The target is a DUF6593 domain-containing protein from Physalacriaceae, possibly a single domain of it: MSQNASLILTLQPDNPCNTTITDQDDSGKTLYQVYTLYEPSVTTFVKNGAGDIIASWEWREIRSDIITLLGASPTPVSSWLKKSIVPLKDTVTFEDHAGRKYKWKGNGPGLSFELYREDDKIQPIARFRKSRRTADSTYTLAQLIFDERGEEIRDLIVISFLVLEKSRRETENSTVNRADVRALPAFSF

The starting binder is an antibody Fv with these heavy and light chains: VH: QVQLVQSGAEVKKPGASVKVSCKASGYIFLIDNLNWMRQAPGQGLEWMGWIEPPRGIKTYADKFQGRVTFTLDTSISTAYMELSRLRSDDTAVYYCARFNYIKLPGSDDGGIWGQGTLVTVSS VL: DVVMTQSPLSLPVTLGQPASISCRSSQSLLSILGYSLLHWYLQKPGQSPQLLIYLASNRASGVPDRFSGSGSGTDFTLKISRVEAEDVGVYYCMQSSQLPKTFGQGTKLEIK

Predicted starting complex, target first:
Amino acid sequence: MSQNASLILTLQPDNPCNTTITDQDDSGKTLYQVYTLYEPSVTTFVKNGAGDIIASWEWREIRSDIITLLGASPTPVSSWLKKSIVPLKDTVTFEDHAGRKYKWKGNGPGLSFELYREDDKIQPIARFRKSRRTADSTYTLAQLIFDERGEEIRDLIVISFLVLEKSRRETENSTVNRADVRALPAFSF
Amino acid sequence: QVQLVQSGAEVKKPGASVKVSCKASGYIFLIDNLNWMRQAPGQGLEWMGWIEPPRGIKTYADKFQGRVTFTLDTSISTAYMELSRLRSDDTAVYYCARFNYIKLPGSDDGGIWGQGTLVTVSS
Amino acid sequence: DVVMTQSPLSLPVTLGQPASISCRSSQSLLSILGYSLLHWYLQKPGQSPQLLIYLASNRASGVPDRFSGSGSGTDFTLKISRVEAEDVGVYYCMQSSQLPKTFGQGTKLEIK
Repeated sequence: MSQNASLILTLQPDNPCNTTITDQDDSGKTLYQVYTLYEPSVTTFVKNGAGDIIASWEWREIRSDIITLLGASPTPVSSWLKKSIVPLKDTVTFEDHAGRKYKWKGNGPGLSFELYREDDKIQPIARFRKSRRTADSTYTLAQLIFDERGEEIRDLIVISFLVLEKSRRETENSTVNRADVRALPAFSF
Repeated sequence: QVQLVQSGAEVKKPGASVKVSCKASGYIFLIDNLNWMRQAPGQGLEWMGWIEPPRGIKTYADKFQGRVTFTLDTSISTAYMELSRLRSDDTAVYYCARFNYIKLPGSDDGGIWGQGTLVTVSS
Repeated sequence: DVVMTQSPLSLPVTLGQPASISCRSSQSLLSILGYSLLHWYLQKPGQSPQLLIYLASNRASGVPDRFSGSGSGTDFTLKISRVEAEDVGVYYCMQSSQLPKTFGQGTKLEIK
């Protein structure tokens, strides 16, 4: 019995740094646009469906990226998305504006992210499914899947996912994944 | 310093089309959507839609769907709004604007509007 | 569509006196990130609109501190602590939470 999903978003292409994110059930409706620009610094921007830039983060080589959420001051990503200090643990925590805590699981090579509310360690409120070939040879796009509780904080889930998935792919040390994240406009000179 | 400079006033007959241009100057980044609004004489503001300059993706308000077309010529940093099958109630000042309320490198505040283009539709 | 309702629509004020303009939305404008997607514009006579306040309470660059915005969710207020002659014009609230983006009817501020 599949989980009762209330919202499914598709990423086209499957690139957390340059993608269009649409509602699967309303394919003409763009909910987010994600861009990376390389001047004056390498910065990724997230636009919502109302055309507002709701987040941006400046890429750093050594130090944590600097993220700006709409309505907030710039801050290191590590101050917002807190990795476990336990070695090899794959969890990252953050809070919403009301102070409720959430935990991403799957921050590691070969894993896929699932998000949990602190009060329910069994049912994820969001999860990522990579693009895949199905049993009948059709191709299914990458998906970010929400229940109703996930919809309540959708923007935070999308932004945190994109930031974390960029970092996760860089850590996988895959030439293909690295090319997907880092191949943007630096080669268009 | 970003500026949006629009084409001059136009007088049209019912049933005609009008094409208003909006030229951006003082570039820094073309990630903001370029919005189009109108304001009938003595009336409030009405959002018509936008175009996203990097990719040319367009969104039209339902009221204008089928009559309005947004286009972009990136080589001269100019966006266009074309409104067809004009009626007398299309008489208005038409504005282009960029809305951005997050601080970005080289950006001002989030309310840079063109000077407006009066379009008068009369027989 | 989100309906934006301003009050009053006409606001005659004596120079140096305070002014207050109300804006109400038919739906909450509160973002899950904790800010309200409500903005205030001033259209001076013969000019295009200019941003005064963004995200309900932040003054735009160059806007004097006699202007302040407050409110969250559905009810918002723009205040001018001491009205000056250059404040004459039409004030609009605008929501950017949903498409179509919508404006209030406008409040015409005049010096009596």

The site centres on target strands carrying Tyr35, Leu37, Phe45 and Lys47, the loop from Gly49 to Ile53, and the surface around Leu70. The heavy chain covers much of this region, while the light chain also reaches a helix containing Ile153 and Leu156. Binder residues are always marked heavy or light, unmarked residues belong to the target, and numbering is sequential along each chain. All structures and binding effects described here are computational predictions, not measurements. Each variant is built on and compared with the current lead, initially the starting binder.

## Heavy E52P

Heavy Glu52, in CDR-H2, packs against and hydrogen-bonds to Tyr35 and forms a salt bridge with Lys47. With proline in its place, the variant scores below the current lead. Proline makes no lasting contact with the target, which suggests that the position needs a side chain able to reach these residues.

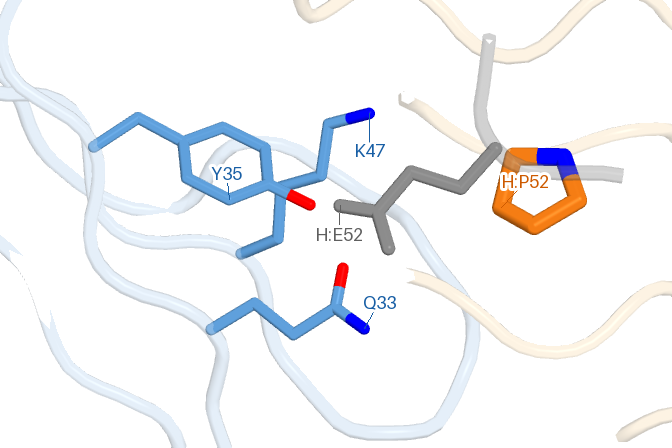
Heavy E52P beside Tyr35 and Lys47, with the old side chain in gray, the new in orange and target residues in blue. Only one of the repeated predictions is pictured each time, with dashes for its possible hydrogen bonds; the description keeps to bonds found in a majority of the models.

## Heavy N33W + W50Q

Heavy Asn33 in CDR-H1 hydrogen-bonds to Lys47, and heavy Trp50 in CDR-H2 lies against Ala50 and Gly51. Replacing both makes the modelled interaction much weaker. The new tryptophan rests on Lys47 and Gly51, and the glutamine bonds to the Ala50 backbone. Either the lost lysine bond or the rearranged bulk could be responsible.

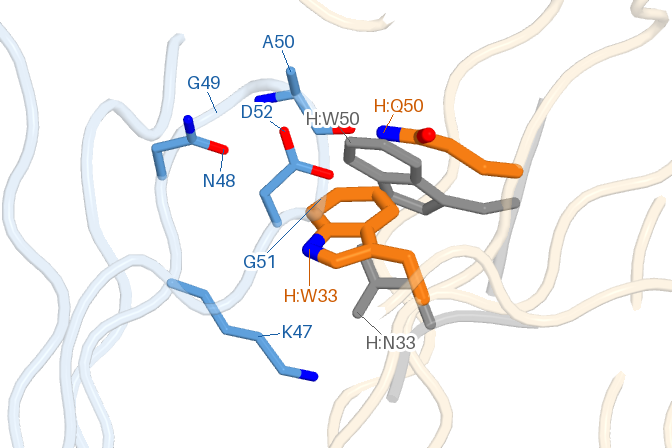
Heavy N33W + W50Q along the target segment from Lys47 to Asp52.

## Heavy I102R

Arginine replaces heavy Ile102, a CDR-H3 residue nestled among Ile53, Ala55, Thr68 and Leu70. The variant scores below the current lead. Arginine hydrogen-bonds to Ser56 and the Thr68 backbone but leaves Ala55, and heavy Glu52 loses its bond to Tyr35. The new bonds probably cannot repay the cost of placing a charge in a largely nonpolar patch.

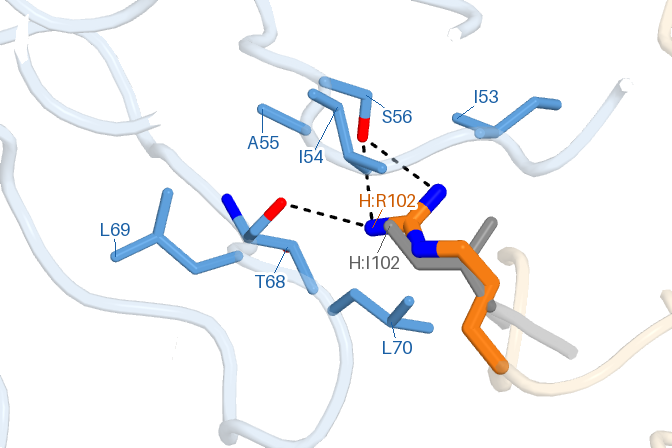
Heavy I102R among Ile53, Ala55, Ser56, Thr68 and Leu70.

## Light Y35V

Light Tyr35, in CDR-L1, leans on Leu70. With valine here the modelled interaction gets stronger, and the variant becomes the current lead. Valine touches the same leucine, so the contacts do not explain the gain, although a compact hydrophobic group may be easier to accommodate.

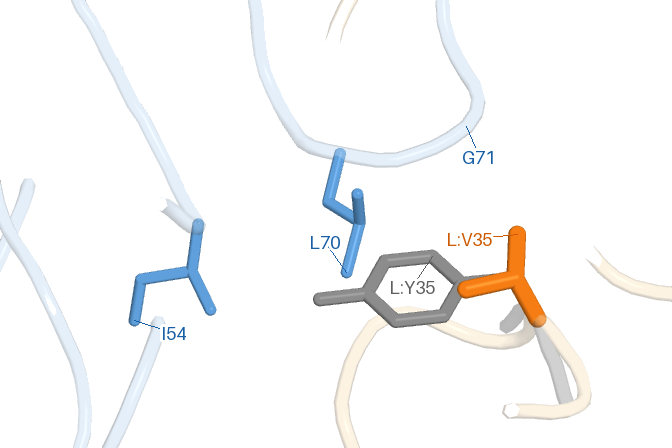
Light Y35V near Ile54, Leu70 and Gly71.

## Light S96D

Light Ser96 in CDR-L3 hydrogen-bonds to Asp52. The aspartate variant scores about level with the current lead and is not retained. It brings two negative charges together, while heavy Leu30 gains contact with Leu37 and light Leu33 with Ile54. This extra packing may offset any repulsion.

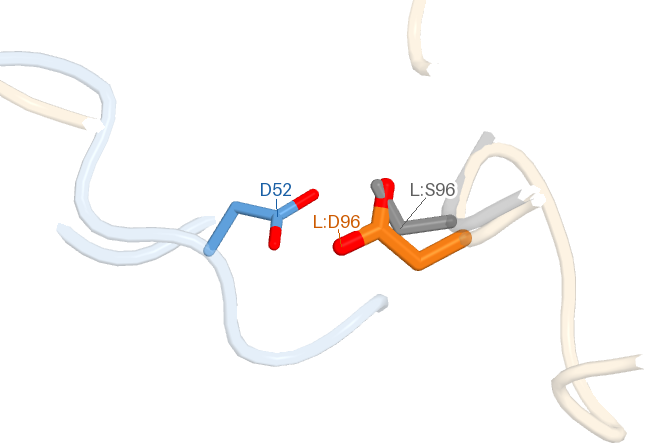
Light S96D next to Asp52.

## Heavy D32F

Heavy Asp32, in CDR-H1, only grazes Lys47 and Ile53. The phenylalanine variant scores above the current lead and replaces it. The ring packs against Ile53, so the likely benefit is the exchange of a little-used charge for a hydrophobic contact.

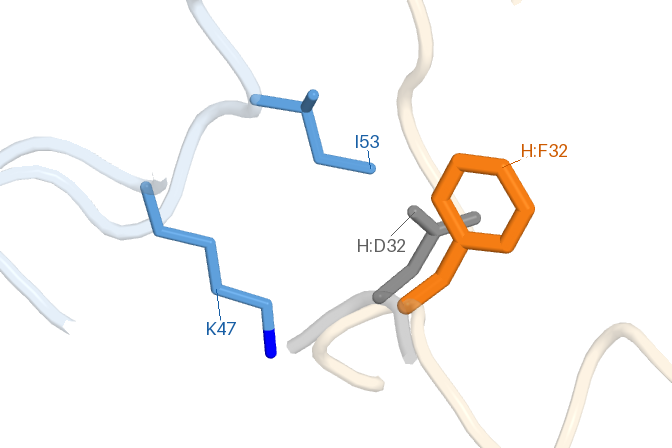
Heavy D32F with Lys47 and Ile53.

## Heavy N33L

Heavy Asn33, which bonds to Lys47 and now also touches Gly51, is changed to leucine. The modelled interaction gets weaker. Leucine keeps the Gly51 contact but cannot form the hydrogen bond. That bond appears to matter, since a salt bridge gained between heavy Glu52 and Lys47 does not make up for it.

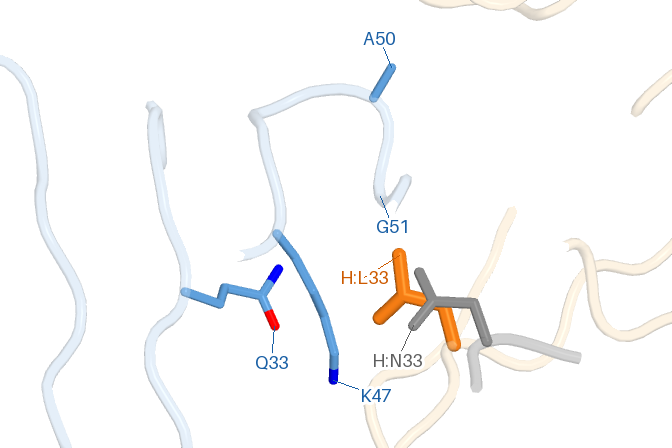
Heavy N33L beside Lys47 and Gly51.

## Light S96F

Phenylalanine takes the place of light Ser96, the hydrogen-bond partner of Asp52. This variant scores below the current lead. The ring makes only glancing contact with Ala50 and Asp52, apparently adding bulk and giving up a polar interaction without useful packing in return.

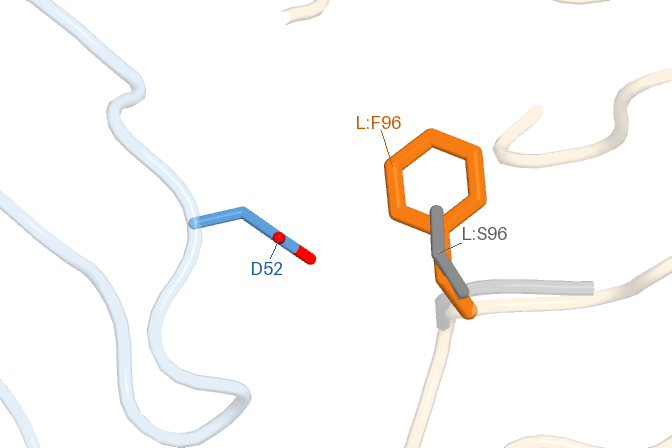
Light S96F near Asp52.

## Heavy R55N

Heavy Arg55 in CDR-H2 hydrogen-bonds to Thr20 and lies against Tyr35. Shortening it to asparagine leaves the modelled interaction essentially unchanged, and the current lead stands. Asparagine merely brushes Gln33, while heavy Glu52 gains a salt bridge with Lys47. The arginine's contacts seem dispensable or readily compensated.

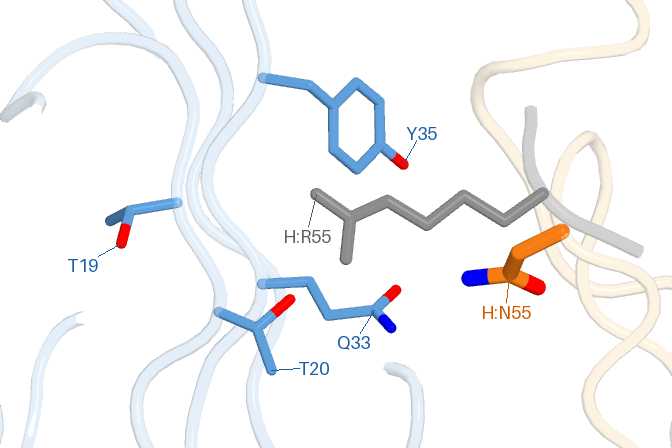
Heavy R55N with Thr20, Gln33 and Tyr35.

## Heavy Y101G

Heavy Tyr101, in CDR-H3, rests against Asp52. Reduced to glycine, it gives a variant that scores far below the current lead. Only a faint contact with Leu70 is left, and heavy Asn33 no longer packs against Gly51. Beyond its direct contact, the ring may support the shape of the loop, which a flexible glycine would loosen.

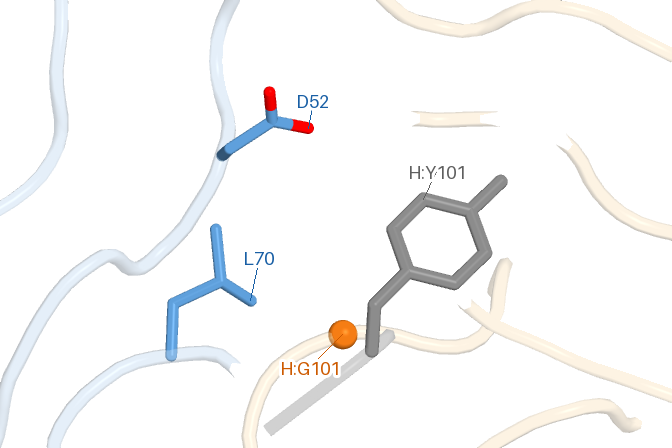
Heavy Y101G near Asp52 and Leu70.

## Light L37I

Light Leu37 in CDR-L1 is just within reach of Leu70. The isoleucine variant scores on a par with the current lead and is not carried forward. Isoleucine packs more fully against Leu70, but exchanging such similar side chains probably alters too little to matter.

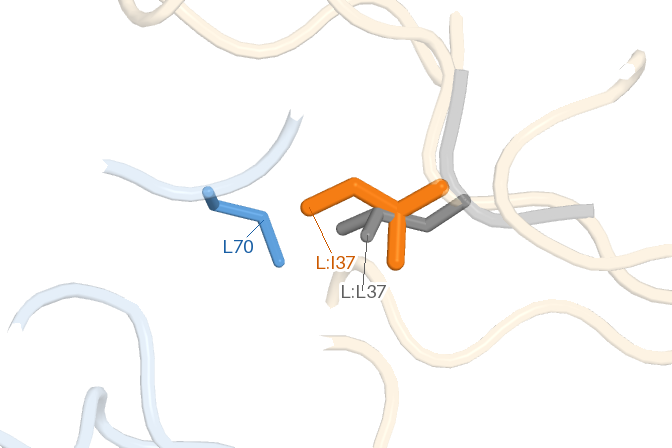
Light L37I beside Leu70.

## Heavy E52W + light I32S

In the current lead, heavy Glu52 hydrogen-bonds to Gln33 and Tyr35, and light Ile32 in CDR-L1 sits against Ile153 and Asp155. With both substitutions the modelled interaction gets stronger, making this the new lead.

The tryptophan packs against Tyr35 and Lys47. The serine keeps both helix contacts and adds hydrogen bonds to the Asp155 side chain and the backbone of Arg154 and Asp155. Elsewhere, heavy Tyr101 and light Ser96 loosen their hold on Asp52. Broad aromatic packing and a hydroxyl suited to a polar stretch of helix are both plausible benefits, but their contributions cannot be separated.

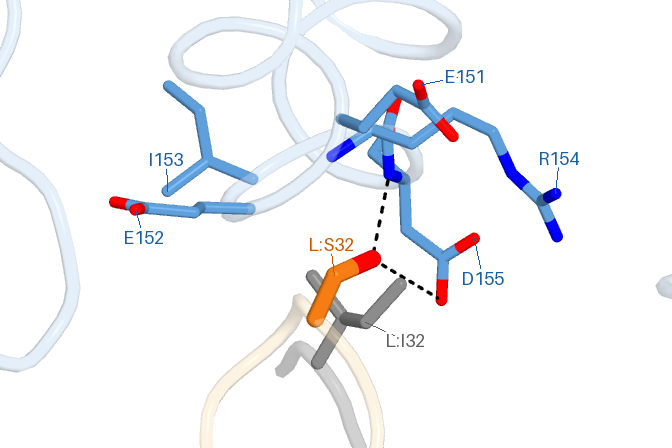
Light I32S against the target helix from Glu151 to Asp155.

## Heavy I31D + Y101F

Heavy Ile31 in CDR-H1 packs against Leu37 and Phe45 and makes backbone hydrogen bonds to Tyr35 and Lys47, while heavy Tyr101 now only skims Asp52 and Leu70. The double variant scores about the same as the current lead, which is kept. Aspartate retains only the backbone bond to Tyr35, and phenylalanine settles against Asp52. A loss at one position may balance a gain at the other, or both may matter little.

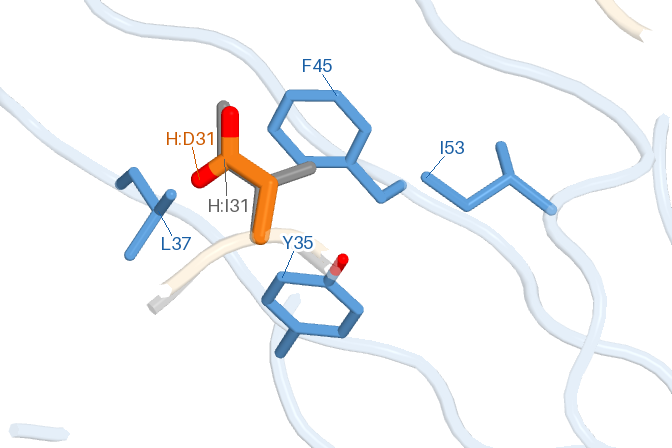
Heavy I31D with Tyr35, Leu37 and Phe45.

## Light S96W

Light Ser96, by now in marginal contact with Asn48, Ala50 and Asp52, is replaced by tryptophan. The result scores far below the current lead. The complex cannot be modelled reliably, so no new contacts can be assigned. Limited room would account for the whole series here, with aspartate tolerated, phenylalanine unfavorable and tryptophan more so.

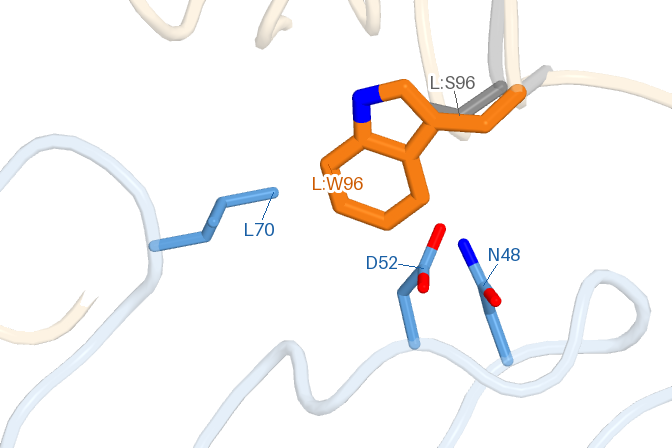
Light S96W laid onto the earlier design's pose, near Asn48, Asp52 and Leu70.

## Light L33M

Light Leu33, in CDR-L1, fits against Asp155, Leu156 and Ile159 on the helix. On substitution with methionine, the modelled interaction gets much weaker. Methionine keeps these partners and also reaches Leu69 and Leu70, but heavy Ile31, heavy Asn33 and heavy Trp50 lose hydrogen bonds to Lys47, Gly51 and Ala50, respectively. The longer side chain may shift the binder enough to disturb the heavy-chain contacts.

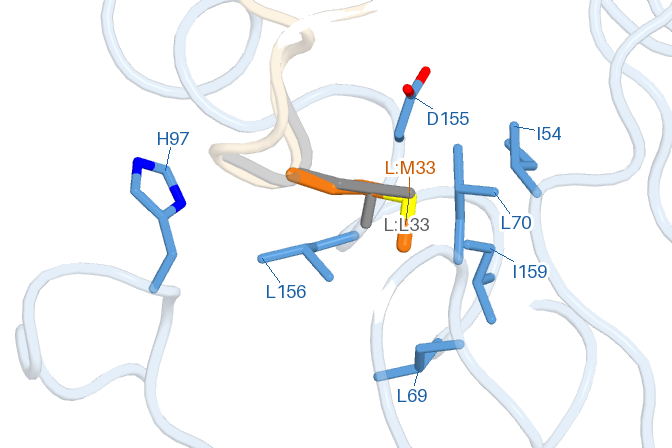
Light L33M among Leu69, Leu70, Asp155, Leu156 and Ile159.

## The final design and the target's preferences

The best design carries light Y35V, heavy D32F and heavy E52W + light I32S, and scores far above the starting binder, with a confidently predicted interface. Its sequence is: VH: QVQLVQSGAEVKKPGASVKVSCKASGYIFLIFNLNWMRQAPGQGLEWMGWIWPPRGIKTYADKFQGRVTFTLDTSISTAYMELSRLRSDDTAVYYCARFNYIKLPGSDDGGIWGQGTLVTVSS VL: DVVMTQSPLSLPVTLGQPASISCRSSQSLLSSLGVSLLHWYLQKPGQSPQLLIYLASNRASGVPDRFSGSGSGTDFTLKISRVEAEDVGVYYCMQSSQLPKTFGQGTKLEIK

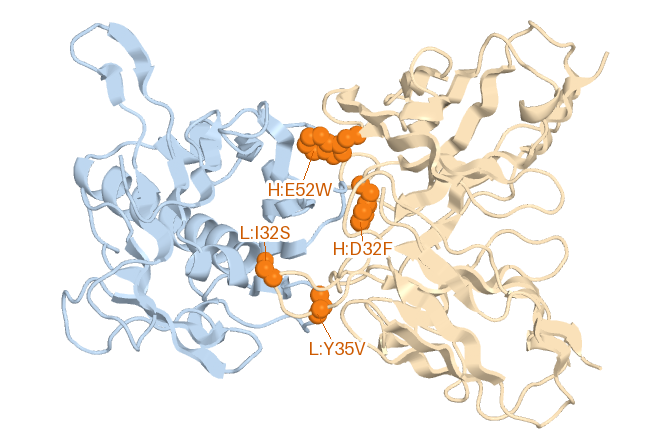
The whole final complex, with the target in pale blue, the binder in pale orange and side chains that differ from the start as orange spheres.

The predictions favor hydrophobic side chains around Ile53 and Leu70: phenylalanine at heavy 32, isoleucine at heavy 102 and a compact valine at light 35. Lys47 is best served by a hydrogen-bond partner, heavy Asn33, with heavy Trp50 covering the adjacent loop. On the helix, branched leucine is preferred to methionine at light 33. Tryptophan at heavy 52, against Tyr35 and Lys47, and serine at light 32, beside Asp155, are favored as a pair. Heavy 101 appears to need an aromatic ring and light 96 a small side chain, whereas heavy 55 and light 37 tolerate the substitutions tried.

The predictions argue against proline at heavy 52, glycine at heavy 101, arginine at heavy 102, a nonpolar residue at heavy 33 and large rings at light 96. They also caution against extra local contacts that come at the expense of the hydrogen bonds along Lys47 to Gly51.